Researcher: The target is an OmpA-like domain-containing protein from bacteria, with the sequence MDLASLRIQFAFDDYSLSTKAKENLEKLATWMSKNPNEKIQIEGHTCDIGTSEYNLALGERRANSAKKYLEGLGISPARISTISYGEERPAVPNTDENNRSKNRRDEFVKIK

The starting binder is GKLEKLEKAVKKVVKTKEFKELVKEEFGVDITDEAADRVAKKFVSSVPQVAEYFPEMSEKEQKELLNKALKLFVLQNKDFIKEELKKQ

Backbone model:
């Protein structure tokens, strides 16, 4: 399973889960149920609008929103860790709104 | 408590047409209400973490979440479900 394909996007200044985000999280939960020894880390990311401190907290909320949904689908909390990178790890340069929207995201990474 | 509220809600969902059709599709057998109650109790004991987040949701959201979580539970616990169906 390529977890990169399951990344989820967020609207500006938002950490709520869209319908598409819930669909991706359901695919992730299915994979985790079929692979019970796998653990993941959810990385929360923002665009560059706002202070670094504000965006660190927003990234944390985005990662936690995804974690709560997976737990609601039955995935053990012990299999899910979270981290926020705020604005510090953009997927693309924050040069315009199109790119900033791509940075407002959670990424999913397999961990040991 | 939260677990009692979750169990009550899960017992309603396992008696819906949607859940009974899922079981019939996967196992070829109609599930009784009594067996469905045993499945609900096993679900709640297996995923108690759901009870912590359940009250934050609307009734519609709760039902949608439970339908999805129970489908996953049935598909990943087929041997348990088969045994409960044999008891009926």
């Amino acid at each position: 399973m390529d977890l990169a394909s399951l990344r989820i996007q967020f609207a500006f200044d938002d950490y709520s889960l869209s319908t598409k985000a819930k669909e991706n999280l359901e695919k992730l939960a299915t994979w985790m149920s079929k692979n019970p020894n796998e653990k993941i880390q959810i990385e929360g990311h923002t665009c560059d609008i706002g202070t670094s401190e504000y965006n660190l907290a927003l990234g944390e909320r985005r990662a936690n929103s995804a974690k709560k949904y997976l737990e609601g689908l039955g995935i053990s909390p012990a299999r899910i860790s979270t981290i926020s990178y705020g604005e510090e790890r953009p997927a693309v340069p924050n040069t315009d709104e199109n790119n900033r929207s791509k940075n407002r995201r959670d990424e999913f990474v397999k961990i040991k | 408590g939260k677990l009692e509220k979750l169990e009550k809600a899960v017992k309603k969902v396992v008696k819906t047409k949607e859940f009974k059709e899922l079981v019939k599709e996967e196992f070829g057998v109609d599930i009784t209400d009594e067996a469905a109650d045993r499945v609900a109790k096993k679900f709640v004991s297996s995923v108690p973490q759901v009870a912590e987040y359940f009250p934050e949701m609307s009734e519609k959201e709760q039902k949608e979440l439970l339908n999805k979580a129970l489908k996953l539970f049935v598909l990943q616990n087929k041997d348990f479900i088969k045994e409960e169906l044999k008891k009926q």

Modeller: All structures and binding effects here are predicted by computation, not measured in a laboratory.

Researcher: Is L65F, in the binder's fifth helix, bad news for binding?

Modeller: Yes, predicted binding is far worse. L65 rests against the target's Y69, G72 and L73, and the mutant has no reliable bound pose. The larger, stiffer ring may not fit this arrangement of the interface. The starting design remains the parent, our best so far.

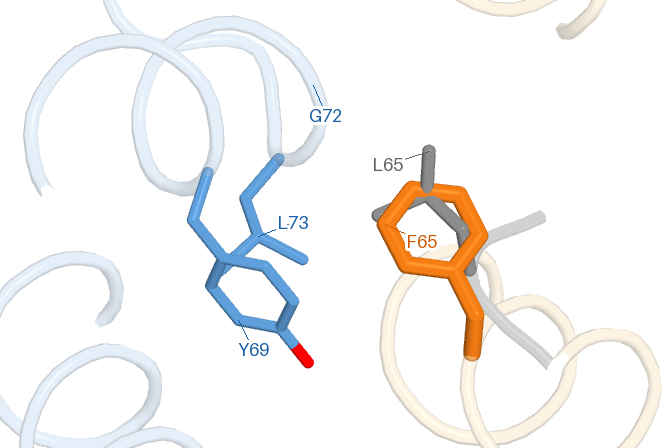
L65F beside target Y69, G72 and L73, with the old side chain gray, the new one orange and target residues blue. Dashes in these pictures mark polar contacts in a single prediction; the text counts only contacts that most of the models share.

Researcher: Does Q49H, in the fourth helix, improve binding?

Modeller: No, it is predicted to make binding worse. Q49 touches target E71 and P77 and hydrogen-bonds to the backbone of G74 and I75. The mutant's placement is uncertain, but histidine may be unable to reproduce those bonds.

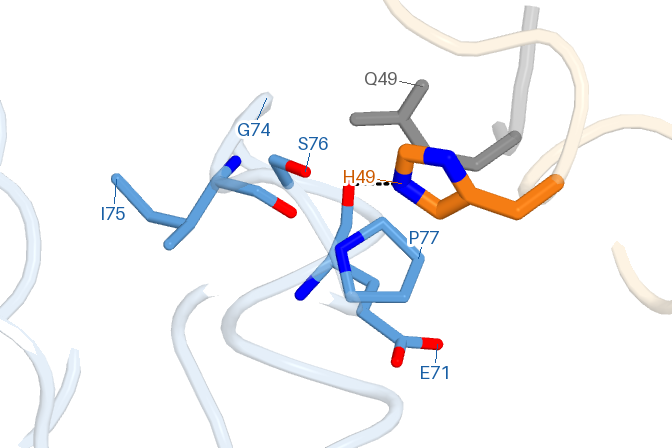
Q49H near target E71, G74, I75 and P77.

Researcher: Up, down or flat: binding after K68N/L72H?

Modeller: Down, in the prediction, with no dependable pose. In the fifth helix, binder K68 forms a salt bridge with target E26, and binder L72 lies against target A29 and T30. Asparagine removes the charge and histidine makes a hydrophobic contact more polar, so either could be responsible.

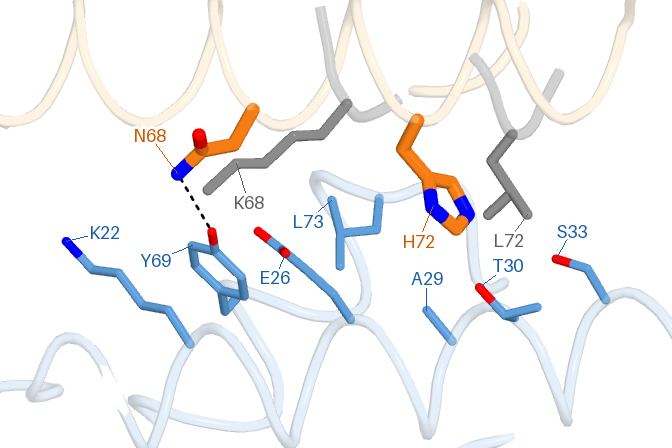
K68N/L72H with target residues including E26, A29 and T30.

Researcher: Is Q49R bad news for binding?

Modeller: Yes, it is modelled as far worse, without a convincing pose. Arginine might seem a good partner for target E71, but its length probably suits the backbone bonds to G74 and I75 poorly. The parent is unchanged.

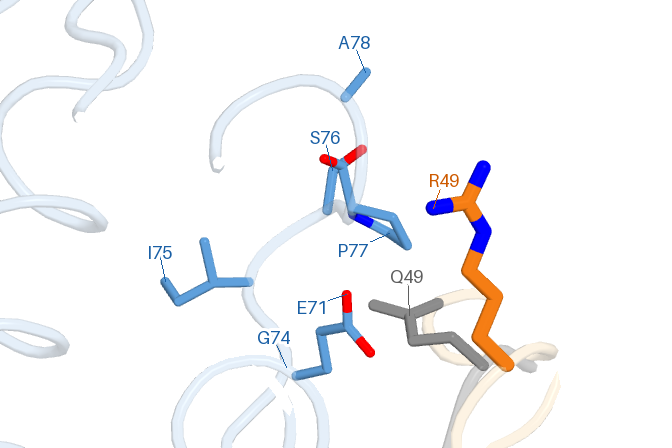
Q49R laid onto the parent's pose, near target E71, G74, I75 and P77.

Researcher: Does Y53M, in the fourth helix, improve binding?

Modeller: Yes, predicted binding improves. Y53 touches target K68 and E71 and hydrogen-bonds to E71. Methionine gives up E71, keeps K68 and reaches G72, while binder Q49 gains a bond to the E71 backbone. A flexible nonpolar chain may settle more closely against the target helix. This mutant becomes the parent.

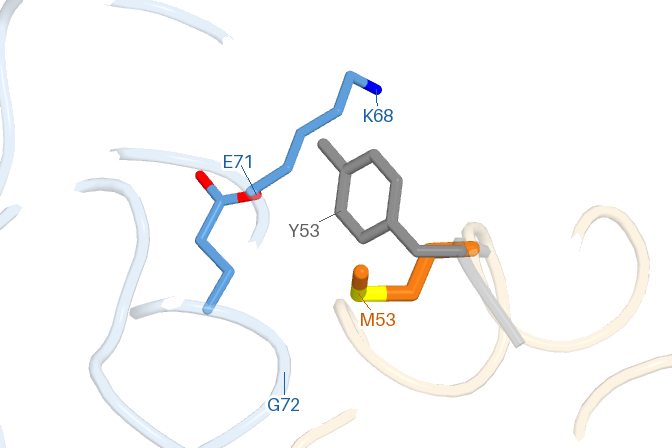
Y53M beside target K68, E71 and G72.

Researcher: Up, down or flat: binding after L65F on this parent?

Modeller: Up, by prediction, so we keep it. Here L65 touches only target G72, whereas phenylalanine covers Y69, G72 and L73. Binder M53 gains target Y69, binder L72 gains target L73, and binder V47 moves from G74 to G72, although Q49 loses its backbone bonds to E71 and I75. Y53M separates this mutant from the first L65F, so methionine apparently makes room for the ring.

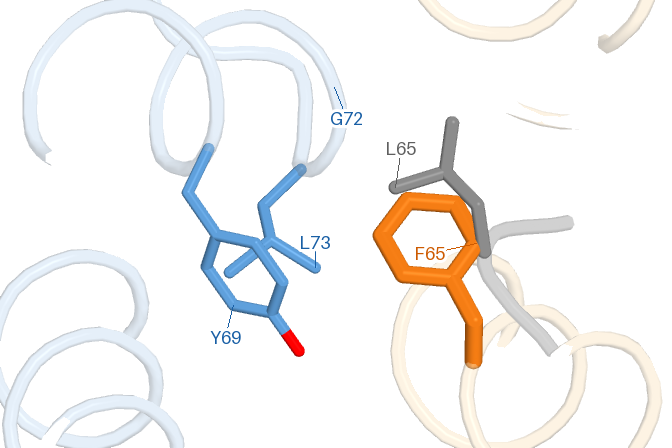
L65F against target Y69, G72 and L73.

Researcher: Is V50R/F54Y, both in the fourth helix, bad news for binding?

Modeller: No, the prediction is good news, and the pair joins the parent. Arginine keeps valine's contact with target G72 and adds a hydrogen bond to its backbone, while binder V47 loosens its contact there. G72 lies near a helix end, where carbonyl oxygens are often free to accept such bonds. Neither F54 nor Y54 touches the target consistently, but the two substitutions come together, so neither gets sole credit.

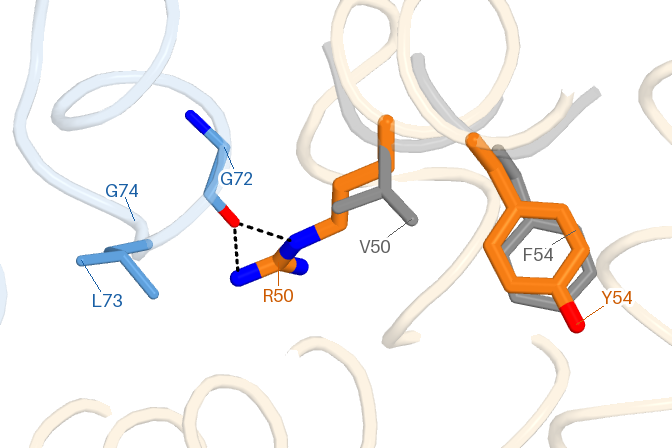
V50R/F54Y with target G72, L73 and G74.

Researcher: Does A69G, in the binder's fifth helix, improve binding?

Modeller: No, computed binding is worse. Alanine only grazes target G72 and L73, glycine grazes just L73, and binder Q49 loses target E71. Such small changes explain little, though glycine may destabilize the helix. Alanine stays.

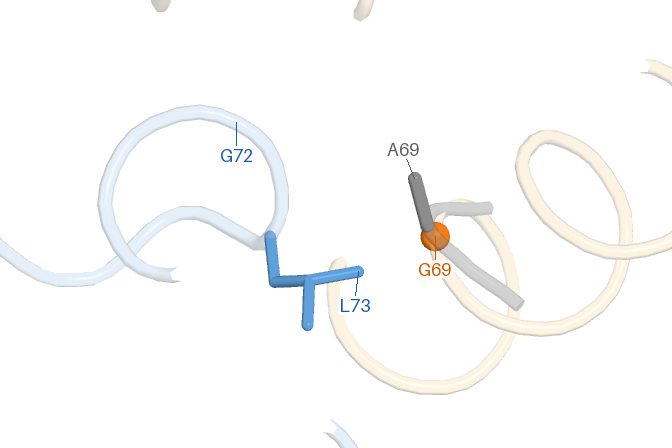
A69G near target G72 and L73.

Researcher: Up, down or flat: binding after F65Y?

Modeller: Predicted binding goes down. Tyrosine keeps target G72 and L73 and adds a hydrogen bond to the G72 backbone, but loses phenylalanine's contact with Y69. The new bond apparently does not compensate for the poorer packing.

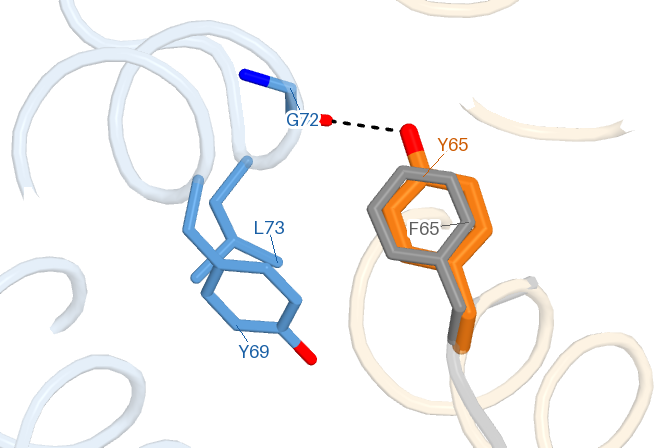
F65Y beside target Y69, G72 and L73.

Researcher: Is R50E bad news for binding?

Modeller: Yes, it is predicted to be far worse, with no trustworthy pose. Glutamate cannot donate arginine's hydrogen bond to the target's G72 backbone. Its negative charge may also be repelled by the carbonyls at that helix end and by target E71.

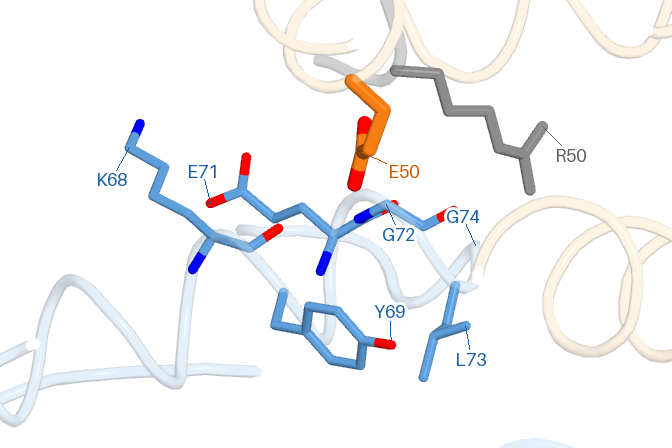
R50E laid onto the parent's pose, near target E71, G72, L73 and G74.

Researcher: Does Q49H improve binding on the current parent?

Modeller: No, it is roughly neutral in the model. Q49 now lies against target K68 and E71. Histidine loses E71 but keeps K68 and hydrogen-bonds to its backbone. Glutamine's original bonds to G74 and I75 are already gone, which may explain why this substitution costs less than before. The parent keeps Q49.

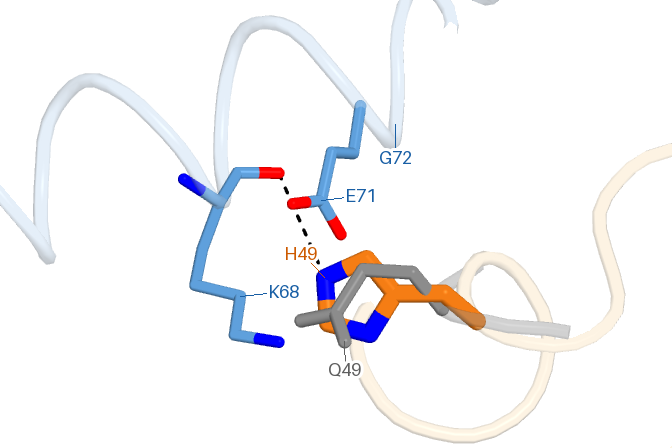
Q49H beside target K68, E71 and G72.

Researcher: Up, down or flat: binding after V47A, in a binder loop?

Modeller: Flat, as computed. Valine only brushes target E71, G72 and G74, and alanine brushes E71 alone, so there seems to be little to lose. V47 stays.

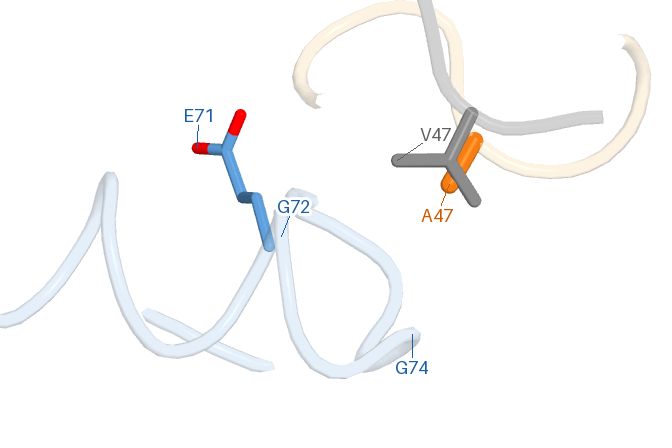
V47A near target E71, G72 and G74.

Researcher: Is Q49H/A69G bad news for binding?

Modeller: Yes, predicted binding is far worse, a larger loss than with either substitution alone. H49 again trades target E71 for a bond to the target's K68 backbone. G69 has no lasting target contact, and binder F65 loses target Y69. Together the substitutions may shift the binder enough to unseat that ring.

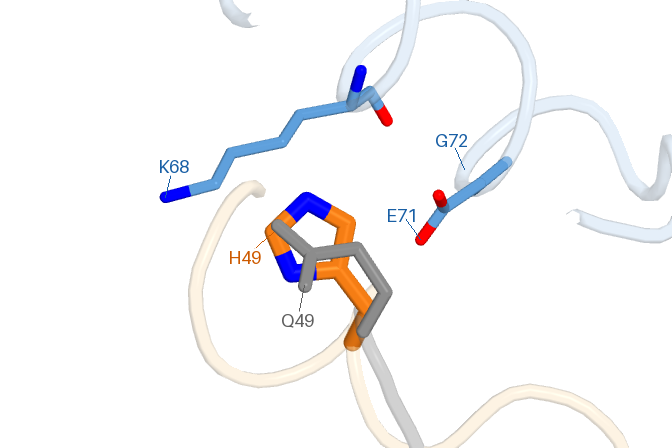
Q49H, from the double mutant, beside target K68, E71 and G72.

Researcher: Does M53V improve binding?

Modeller: No, it is expected to make binding far worse. Methionine reaches target Y69 and G72, while valine touches only target K68. The short, branched side chain probably cannot span the gap, and it is also less favorable in a helix.

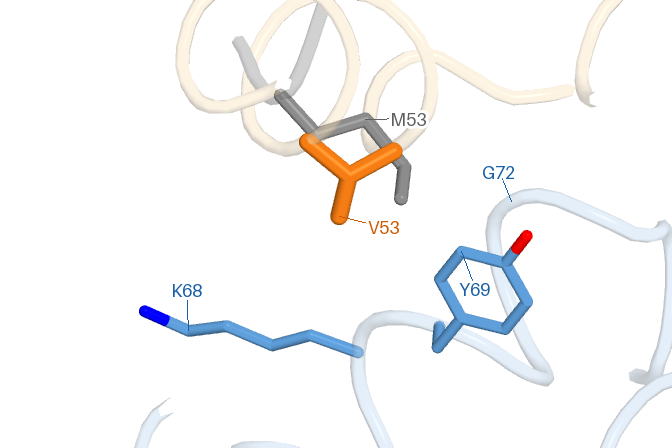
M53V near target K68, Y69 and G72.

Researcher: Up, down or flat: binding after R50H?

Modeller: Far down, in the prediction, and the bound pose is uncertain. Histidine is shorter than arginine and usually uncharged, so it may miss the backbone bond to target G72. As with R50E, replacing arginine is costly.

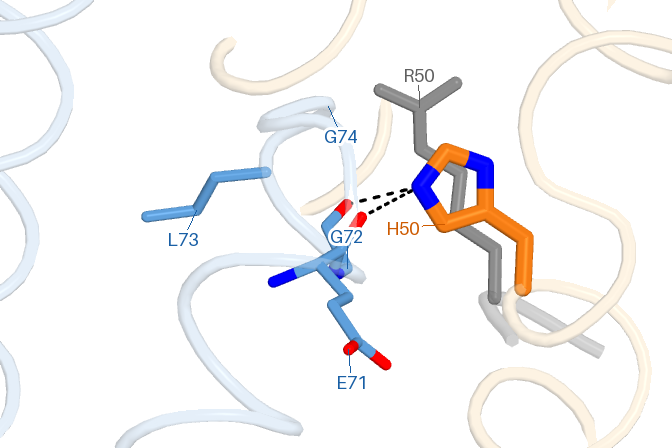
R50H near target E71, G72, L73 and G74.

Researcher: Is Q76L, in the fifth helix, bad news for binding?

Modeller: Yes, modelled binding is far worse, with no reliable pose. Q76 hydrogen-bonds to target S33 and the L73 backbone, and touches G74. Leucine is similar in size but can make neither bond, which suggests that the amide matters.

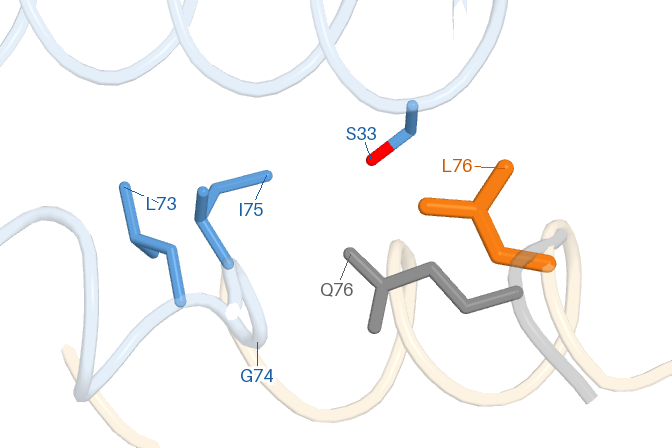
Q76L near target S33, L73, G74 and I75.

Researcher: Does F65Q improve binding?

Modeller: No, predicted binding is far worse, and the mutant cannot be placed with confidence. A polar amide is probably a poor replacement for the ring's broad contact with target Y69, G72 and L73. F65 stays.

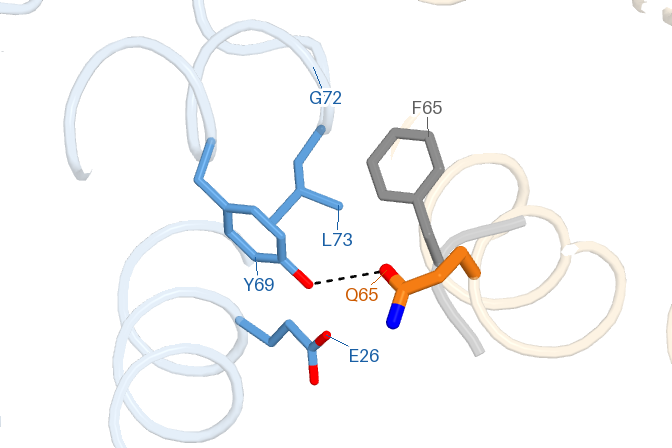
F65Q near target E26, Y69, G72 and L73.

Researcher: Which design is best overall?

Modeller: The one carrying V50R/Y53M/F54Y/L65F, which has a confidently modelled interface and is predicted to bind far better than the start. Its sequence is GKLEKLEKAVKKVVKTKEFKELVKEEFGVDITDEAADRVAKKFVSSVPQRAEMYPEMSEKEQKEFLNKALKLFVLQNKDFIKEELKKQ

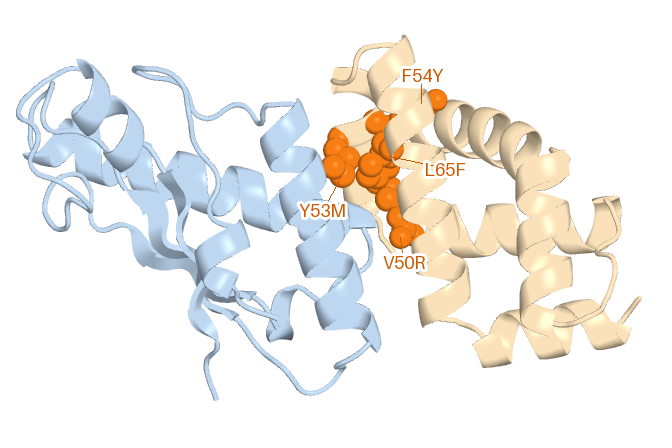
The final complex, with the target pale blue, the binder pale orange and the side chains that differ from the start as orange spheres.

Researcher: What does this target want from a binder?

Modeller: The predictions favor nonpolar packing around target Y69, G72 and L73. Glycine has no side chain, so the binder can approach closely there. A long, flexible methionine at binder position 53 and phenylalanine at 65 suit this patch, with the ring helping only once methionine is present.

Around the patch, they favor hydrogen-bond donors that reach the target's backbone: arginine at 50 for G72, and glutamine at 76 for L73, as well as for S33. On the other target helix, binder L72 covers A29 and T30 and binder K68 meets E26, though these two are only changed together. Binder E61 also forms a salt bridge with target K22, whose contribution is untested.

In the final design, position 47 tolerates alanine and 49 tolerates histidine, each on its own. The predictions argue against valine at 53, tyrosine or glutamine at 65, glutamate or histidine at 50, leucine at 76, and glycine at 69, especially alongside H49.